The starting design is a nanobody set against a polymerase nucleotidyl transferase domain-containing protein, using both its framework and its three binding loops, the CDRs. All structures and binding effects described here are computed, and none has been measured.

Target sequence: MDQSKVEKAVREYREGLEKLFGDQLVGVTLYGSFARGEGREDSDIDVLCVLRGPFDYGEAVRRSSELTASLSLAYDVVLSRVFVSEADLKTRNLPFFMNVRREGVPA

Starting nanobody: EVQLVESGGGLVQTGGSLRLSCTASGSISSFLLMGWYRQVPGTQYELVAGIFSEGAIYYEDSVKGRFTISRDNAKNTLYLQMNSLKPEDTGMYYCAGDDLGSGDPSWGQGTQVTVSS

Backbone model:
């Protein structure tokens, strides 16, 4: 998979999320194999969607589902997203969060 | 404080299967992320497969399509079905979770998986 295609897909995804969530969206962070430069043709594009303050996870998923599906189809990729709060991302000590803080690529 | 206990590791030949289990002493439904880690060379732990509190699932590329994570909240148990095992999958596997109310993650003791050629 072309790195330029990954960057374009993630940028469009962030822009779409900005329209959906407005000021609540802190940012989108690429993680996983593509963030490490190890992505393959069949790799998921793993993105962490960071929201300000408390939110309803089911609501966030529902609001973003059409955007996620349409961009996945348009780019012929699998966009895999997870929502977390900014507070959790900054403070949690599980290795996953520590690795994202170290290796994640802001979009 | 929730305690986690792993089981299911062992020695298996290439192409074989193992099923790991992780039983918690309390509810796992409040964990932000619960998953299986393995130790990566250079002392970093890497998330192999994880389930987020809202049900989203993550797999590392190297195991996608071969491993399946699942949980049973009524039994406070997390599972990892490991199929089509390769020698590269050899390692110590840890169950770990990040309780929403806790400052530190909970870890199991680890279970060894060894895949022979």
């Amino acid at each position: 998979m072309d790195q330029s295609k990954v960057e374009k897909a993630v940028r469009e995804y962030r822009e779409g999320l900005e329209k959906l969530f407005g000021d609540q969206l802190v940012g989108v962070t690429l993680y996983g194999s593509f963030a490490r430069g190890e992505g393959r043709e069949d790799s998921d594009i793993d993105v962490l969607c960071v929201l300000r303050g408390p939110f309803d996870y089911g609501e966030a998923v529902r609001r973003s589902s059409e955007l996620t599906a349409s961009l996945s189809l348009a780019y012929d990729v699998v966009l895999s997203r997870v929502f977390v709060s900014e507070a959790d991302l900054k403070t949690r000590n599980l290795p996953f969060f520590m690795n994202v803080r170290r290796e994640g690529v802001p979009a | 404080e929730v305690q986690l206990v792993e089981s299911g590791g062992g020695l298996v030949q290439t192409g074989g299967s193992l099923r790991l289990s992780c039983t918690a002493s309390g509810s796992i439904s409040s964990f932000l992320l619960m998953g299986w880690y393995r130790q990566v060379p250079g002392t970093q732990y890497e998330l192999v497969a994880g389930i987020f509190s809202e049900g989203a699932i993550y797999y590392e590329d190297s195991v996608k399509g071969r491993f399946t994570i699942s949980r049973d909240n009524a039994k406070n148990t997390l599972y990892l079905q490991m199929n089509s095992l390769k020698p590269e999958d050899t390692g110590m596997y840890y169950c770990a979770g990040d309780d929403l109310g806790s400052g530190d993650p909970s870890w199991g003791q680890g279970t060894q998986v060894t895949v022979s050629s």

Numbering runs sequentially along each chain, without an antibody scheme. The binder's Leu32, Leu33, Tyr37, Leu47, Phe52 and Trp107 gather around a hydrophobic patch formed by the target's Leu94, Pro95, Phe96 and Phe97. CDR3 meets target Arg92, while the framework's Glu46, Glu60 and Lys64 form salt bridges with target Arg36 and Asp44. Each variant makes one swap in the incumbent, the best design so far, and is compared with it.

The first swap is p.Ala56Trp in CDR2, where alanine only grazes target Val82. Predicted binding goes down. The tryptophan rests on target Tyr57, and binder Ser102 gains a backbone hydrogen bond to target Arg92. These gains do not explain the decline, and the starting design remains the incumbent.

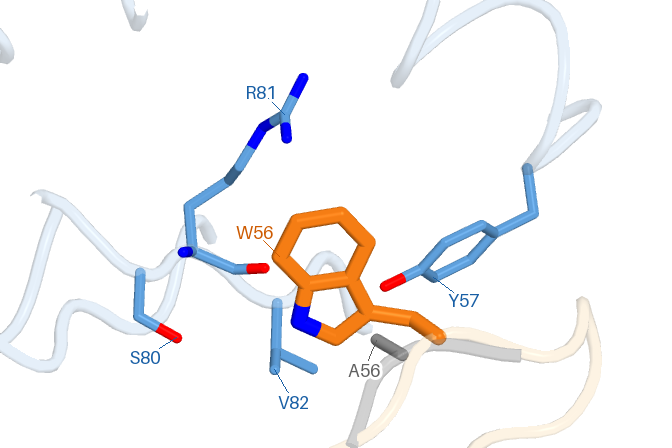
The p.Ala56Trp swap near target Tyr57 and Val82, with the old side chain gray, the new one orange and target residues blue. Throughout, dashed lines are the polar contacts of just the one model drawn; the text follows the consensus of the predictions, so the two can differ.

In CDR3, p.Leu100Arg replaces a leucine whose backbone hydrogen-bonds to target Arg92. The swap is predicted to favor binding and is carried forward. Arginine forms a salt bridge with target Asp88, although the bridge from binder Glu60 to target Arg36 drops out. A polar side chain may suit this charged neighborhood better than leucine does.

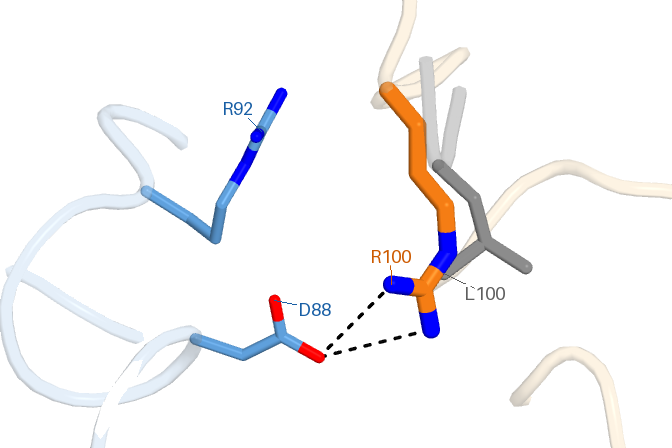
The p.Leu100Arg swap beside target Asp88 and Arg92.

The CDR1 swap p.Leu32Tyr changes a residue lying against target Asp88, Arg92 and Phe97. Carrying it, the nanobody is predicted to bind far more weakly than the incumbent. Tyrosine hydrogen-bonds to Asp88 and keeps Phe97 but leaves Arg92. The binder's Glu60 bridge returns, while its Tyr45 loses a backbone hydrogen bond to target Asn99. In this background, the larger ring may shift how the binder sits.

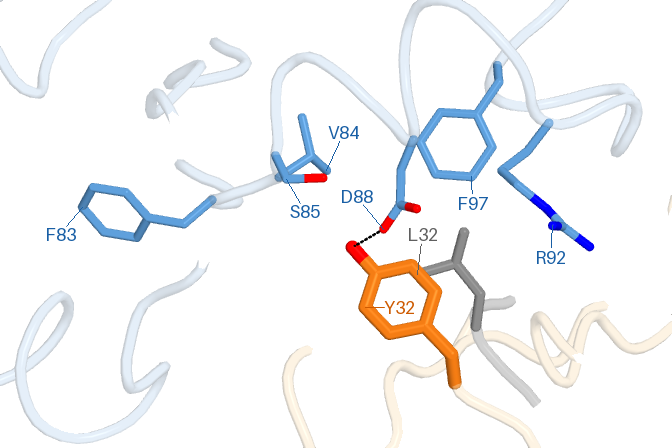
The p.Leu32Tyr swap among target Asp88, Arg92 and Phe97.

Next door, binder Leu33 nestles against target Leu94, Phe96 and Phe97. With p.Leu33Asp, computed binding falls steeply. No reliable bound arrangement emerges, so there are no new contacts to inspect. Burying a carboxylate among these nonpolar side chains would probably cost it its water and offer no partner in return.

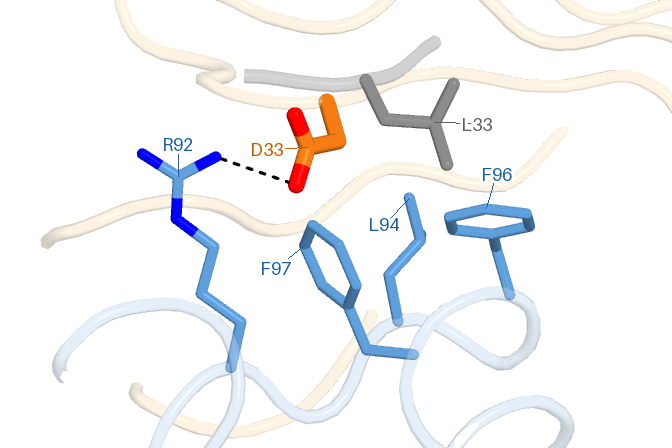
The p.Leu33Asp swap facing target Leu94, Phe96 and Phe97.

The swap p.Leu33Tyr offers an aromatic ring to the leucine's same three partners. It is strongly unfavorable for predicted binding. Again the binder's placement is uncertain. The space that holds leucine may be too tight for a ring tipped with a hydroxyl.

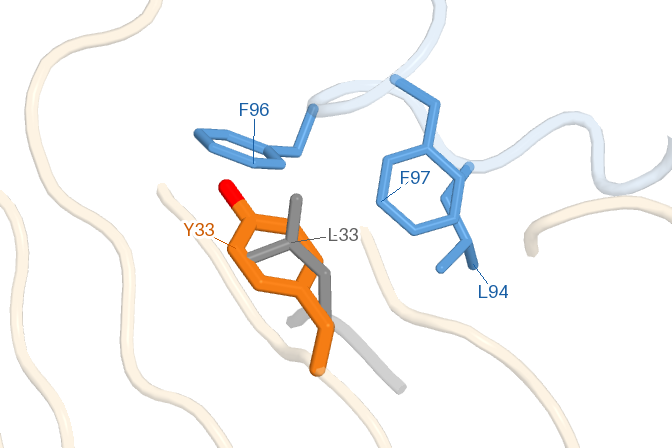
The p.Leu33Tyr swap with target Leu94, Phe96 and Phe97.

With p.Leu33Ile, the side chain facing that hydrophobic trio keeps its size but branches closer to the backbone. This variant is expected to be a weaker binder than the incumbent. Isoleucine holds target Leu94 and Phe96 but misses Phe97, suggesting that shape matters here as well as hydrophobicity.

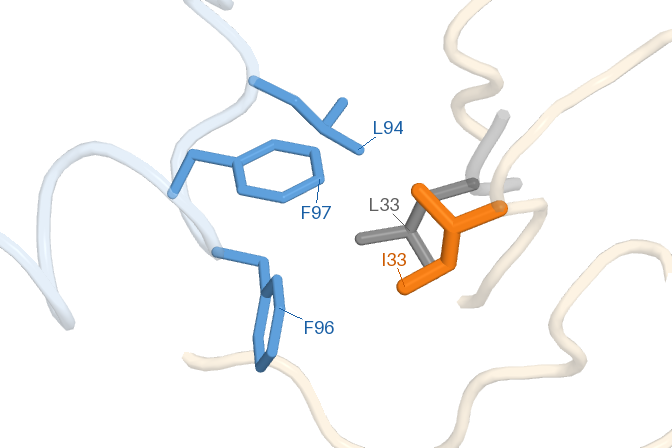
The p.Leu33Ile swap next to target Leu94, Phe96 and Phe97.

The swap p.Leu32Phe puts a plain aromatic ring where leucine meets target Asp88, Arg92 and Phe97. Modelled binding goes down. Phenylalanine retains all three partners, so the contacts give no clear reason. As with tyrosine, a ring may be awkward to fit in this incumbent.

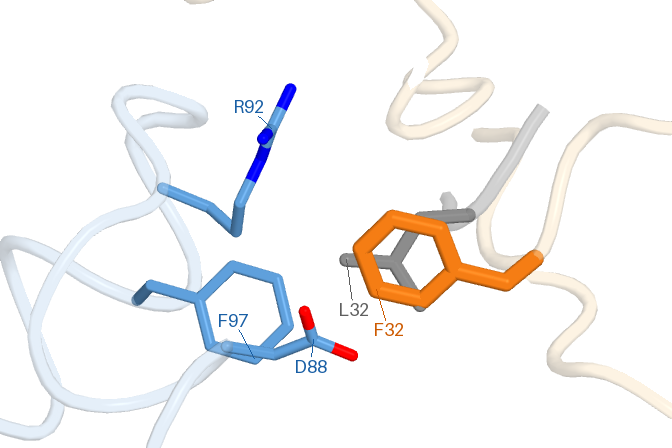
The p.Leu32Phe swap alongside target Asp88, Arg92 and Phe97.

Another variant, p.Leu33Lys, brings a long, positively charged side chain to the leucine's place against target Leu94, Phe96 and Phe97. The prediction is heavily unfavorable for binding. The complex has no dependable geometry. Together with the aspartate result, this suggests that the patch rejects charge of either sign.

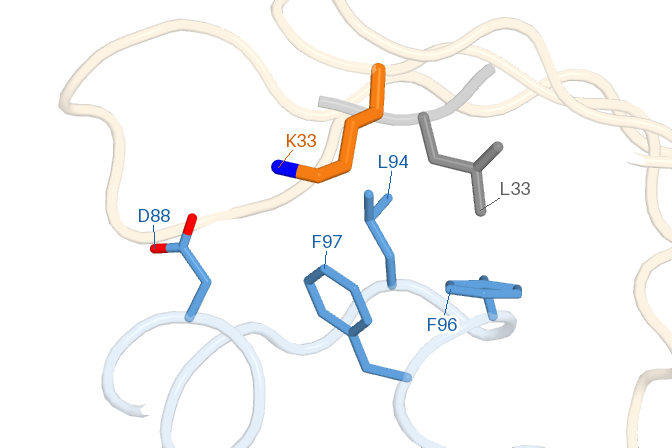
The p.Leu33Lys swap near target Asp88, Leu94, Phe96 and Phe97.

In CDR3, p.Pro105Ser removes a proline that leans on target Asn93 and Leu94. The resulting nanobody is predicted to bind less well than the incumbent. Serine keeps only Leu94. Binder Trp107 gains that residue as Tyr37 loses it, and binder Asp99 gains a backbone hydrogen bond to target Arg92 as Arg100 loses its salt bridge. Proline's rigid ring may help hold the loop in shape.

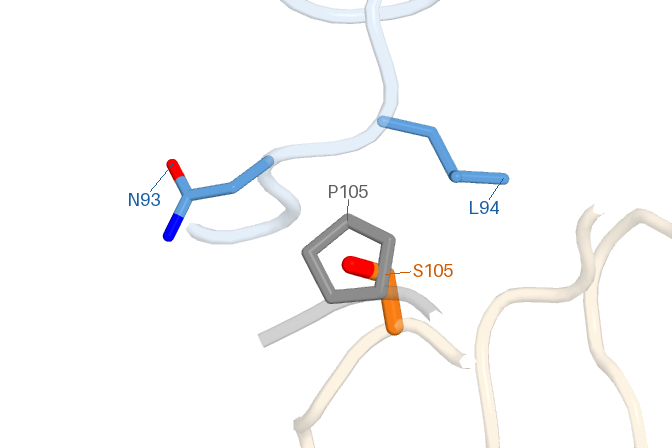
The p.Pro105Ser swap beside target Asn93 and Leu94.

The swap p.Arg100Gln removes the charge that pairs with target Asp88. Predicted binding stays about where it was, and arginine is retained. Glutamine makes a backbone hydrogen bond to target Arg92, as leucine did. The salt bridge therefore seems dispensable, and polarity alone may account for arginine's advantage over leucine.

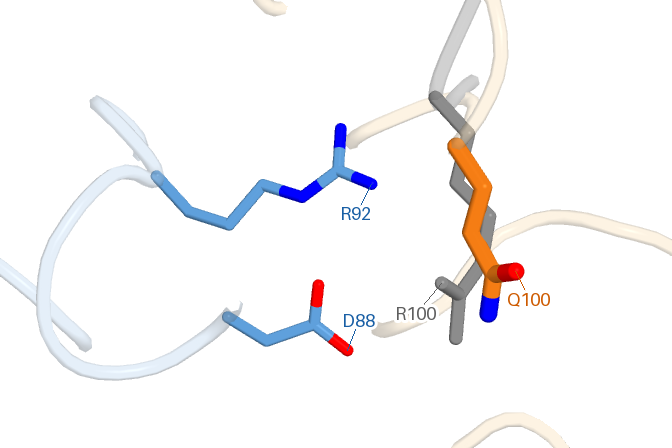
The p.Arg100Gln swap with target Asp88 and Arg92.

Farther along CDR3, p.Ser102Asn alters a residue that only brushes target Arg92. The swap is roughly neutral for computed binding and is not kept. Asparagine finds no lasting partner. One backbone hydrogen bond forms, from binder Arg100 to target Arg92, and another breaks, from binder Gly103 to target Asn93. The side chain at this position probably contributes little.

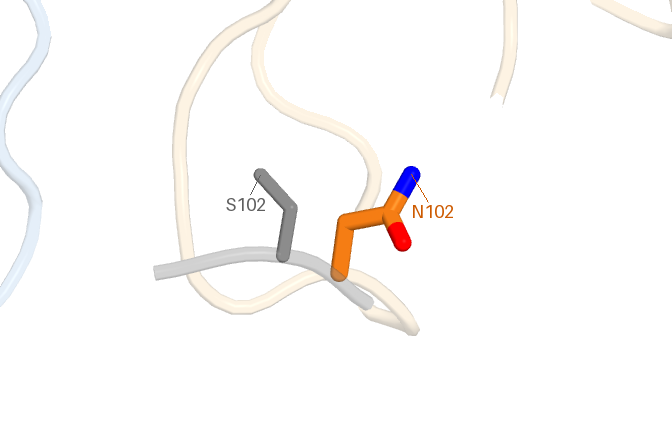
The p.Ser102Asn swap, with no target residue near enough to be drawn.

In CDR2, p.Phe52Tyr adds a hydroxyl to a ring seated on target Val82 and Phe96. Carrying it, the nanobody is expected to bind much more weakly than the incumbent. It cannot be placed on the target with confidence. A plausible cause is that the hydroxyl enters a snug, nonpolar site without a hydrogen-bond partner.

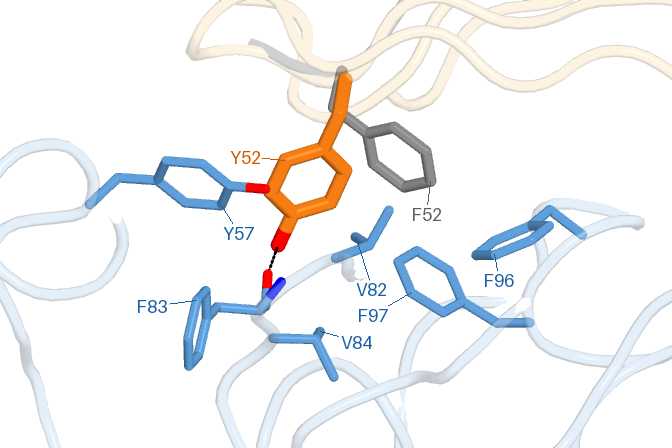
The p.Phe52Tyr swap among target Tyr57, Val82, Val84, Phe96 and Phe97.

The swap p.Arg100His puts a shorter, largely uncharged ring in place of the arginine bridged to target Asp88. Modelled binding holds roughly steady, so arginine stays. Histidine makes only glancing contact with target Arg92. Three different polar residues now perform alike, which argues against any specific side-chain interaction being required.

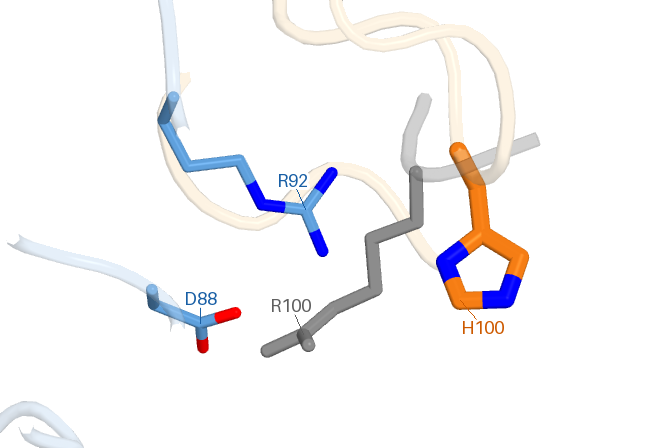
The p.Arg100His swap near target Asp88 and Arg92.

With p.Asp98Trp, CDR3 gives up an aspartate that forms a salt bridge with target Arg92. This is predicted to be very unfavorable for binding. No trustworthy docking arrangement results. The lost charge pair and the added bulk could each be responsible, and this variant cannot separate them.

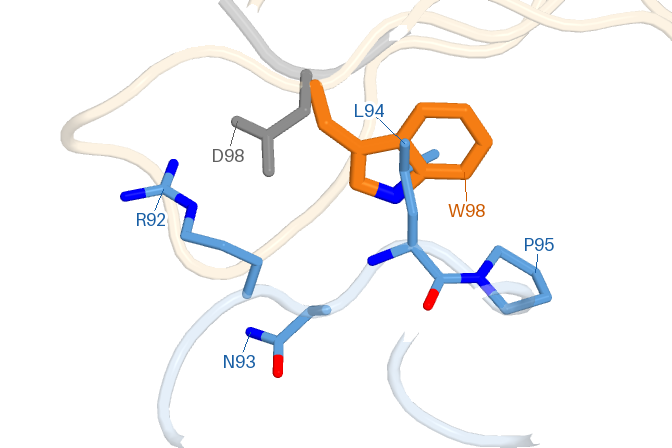
The p.Asp98Trp variant laid onto the earlier design's pose, beside target Arg92, Asn93, Leu94 and Pro95.

Back in CDR2, p.Tyr58Ile replaces a ring that lies against target Tyr31 and Asp46. This variant is predicted to be a far stronger binder and becomes the incumbent. Isoleucine contacts target Val82 and Phe96 instead, while binder Phe52 trades Phe96 for target Val84 and binder Asp99 gains a backbone hydrogen bond to target Arg92. The compact, nonpolar side chain probably fits the edge of the hydrophobic patch better than tyrosine fitted beside an aspartate.

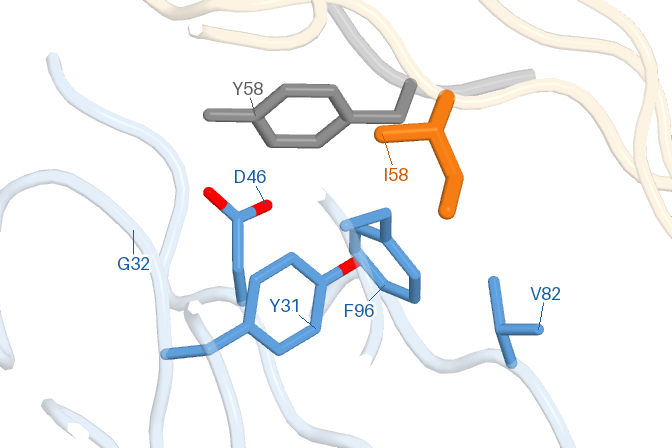
The p.Tyr58Ile swap with target Tyr31, Asp46, Val82 and Phe96.

The swap p.Leu32Tyr now returns in a binder carrying Ile58, with leucine still against target Asp88, Arg92 and Phe97. Predicted binding goes up, and the swap is kept. This time tyrosine holds all three partners, though binder Ser102 loses a backbone hydrogen bond to target Arg92 and binder Pro105 leaves target Leu94. The two tyrosine variants differ only at position 58, so Ile58 may let the binder sit in a way that accommodates the ring. An outcome in one background need not transfer to another.

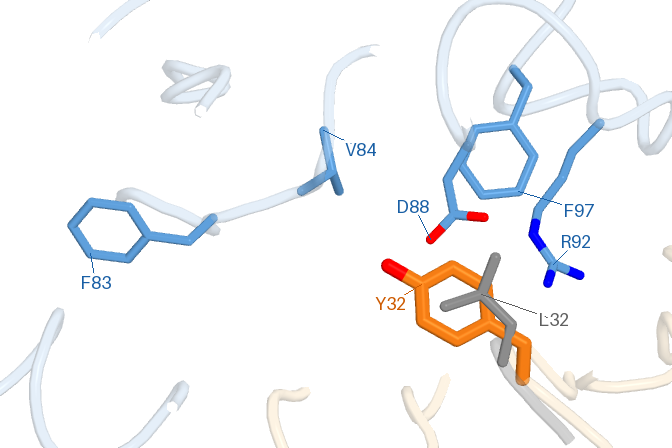
The p.Leu32Tyr swap near target Val84, Asp88, Arg92 and Phe97.

In CDR3, p.Asp99Asn neutralizes a residue that hydrogen-bonds to target Arg92 through the backbone. The swap is unfavorable for computed binding. That bond survives, and binder Tyr37 and Pro105 both gain contact with target Leu94, so the contacts do not explain the drop. The negative charge may help at a distance or support the loop's shape.

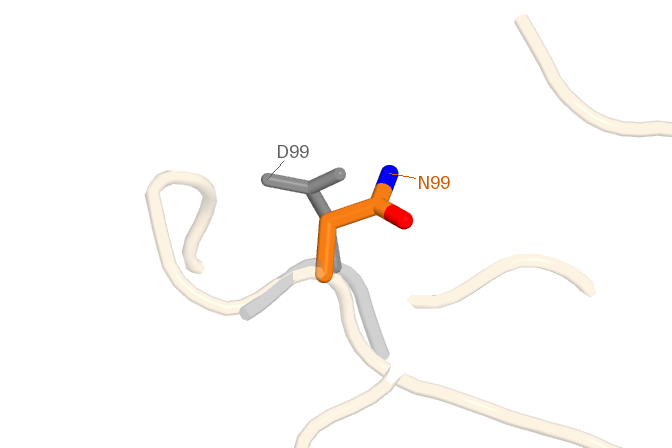
The p.Asp99Asn swap, with no target residue within drawing range.

The swap p.Phe52Tyr is also repeated in the updated incumbent, where phenylalanine rests on target Val82 and Phe96. The variant is predicted to bind far more weakly. Tyrosine keeps Val82 but loses Phe96. A large penalty in both backgrounds suggests that this site has little tolerance for the hydroxyl.

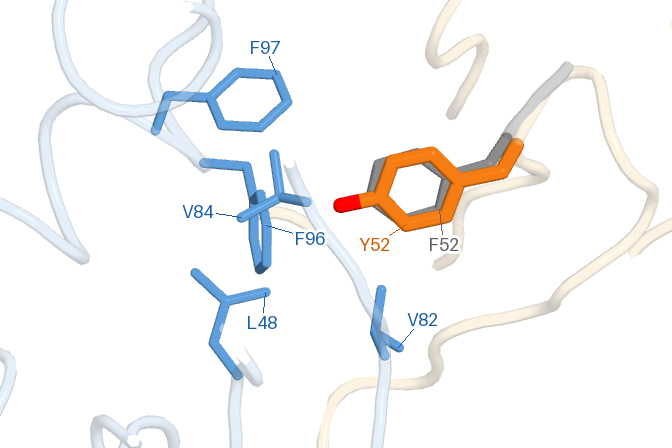
The p.Phe52Tyr swap among target Leu48, Val82, Val84, Phe96 and Phe97.

The best design overall carries p.Leu100Arg, p.Tyr58Ile and p.Leu32Tyr. Its predicted binding is far better than the starting design's, and its interface is modelled with confidence.

Final nanobody: EVQLVESGGGLVQTGGSLRLSCTASGSISSFYLMGWYRQVPGTQYELVAGIFSEGAIIYEDSVKGRFTISRDNAKNTLYLQMNSLKPEDTGMYYCAGDDRGSGDPSWGQGTQVTVSS

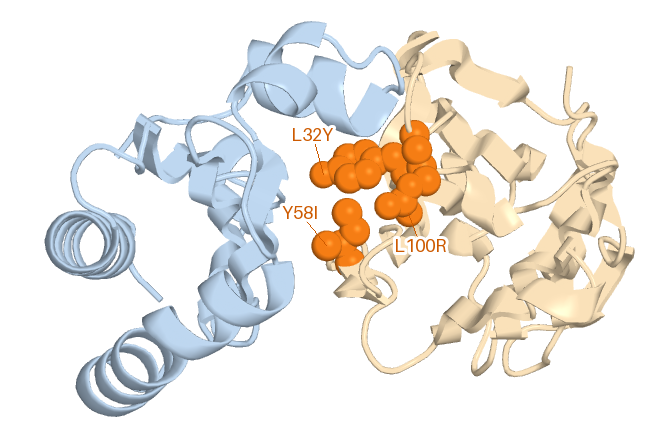
The whole final complex, with the target pale blue, the binder pale orange and the side chains that differ from the start as orange spheres.

The predictions favor a binder that covers the target's Val82, Phe96 and Phe97 with closely fitted nonpolar side chains: leucine at binder position 33, phenylalanine at 52 and isoleucine at 58. Tyrosine at 32 is favored with Ile58 but not with Tyr58. Around this core, the framework's Tyr37, Tyr45 and Trp107 cover target Pro95, and its Glu60, Asp61 and Lys64 pair with target Arg36, Arg40 and Asp44, although no swap tests those contacts.

Near target Arg92, the predictions favor aspartates at binder positions 98 and 99, proline at 105 and a polar residue at 100, whose salt bridge is absent from the final complex and appears optional. They disfavor charge, a tyrosine ring or even isoleucine's branching at 33, a hydroxyl on the ring at 52, and tryptophan at 56 or 98.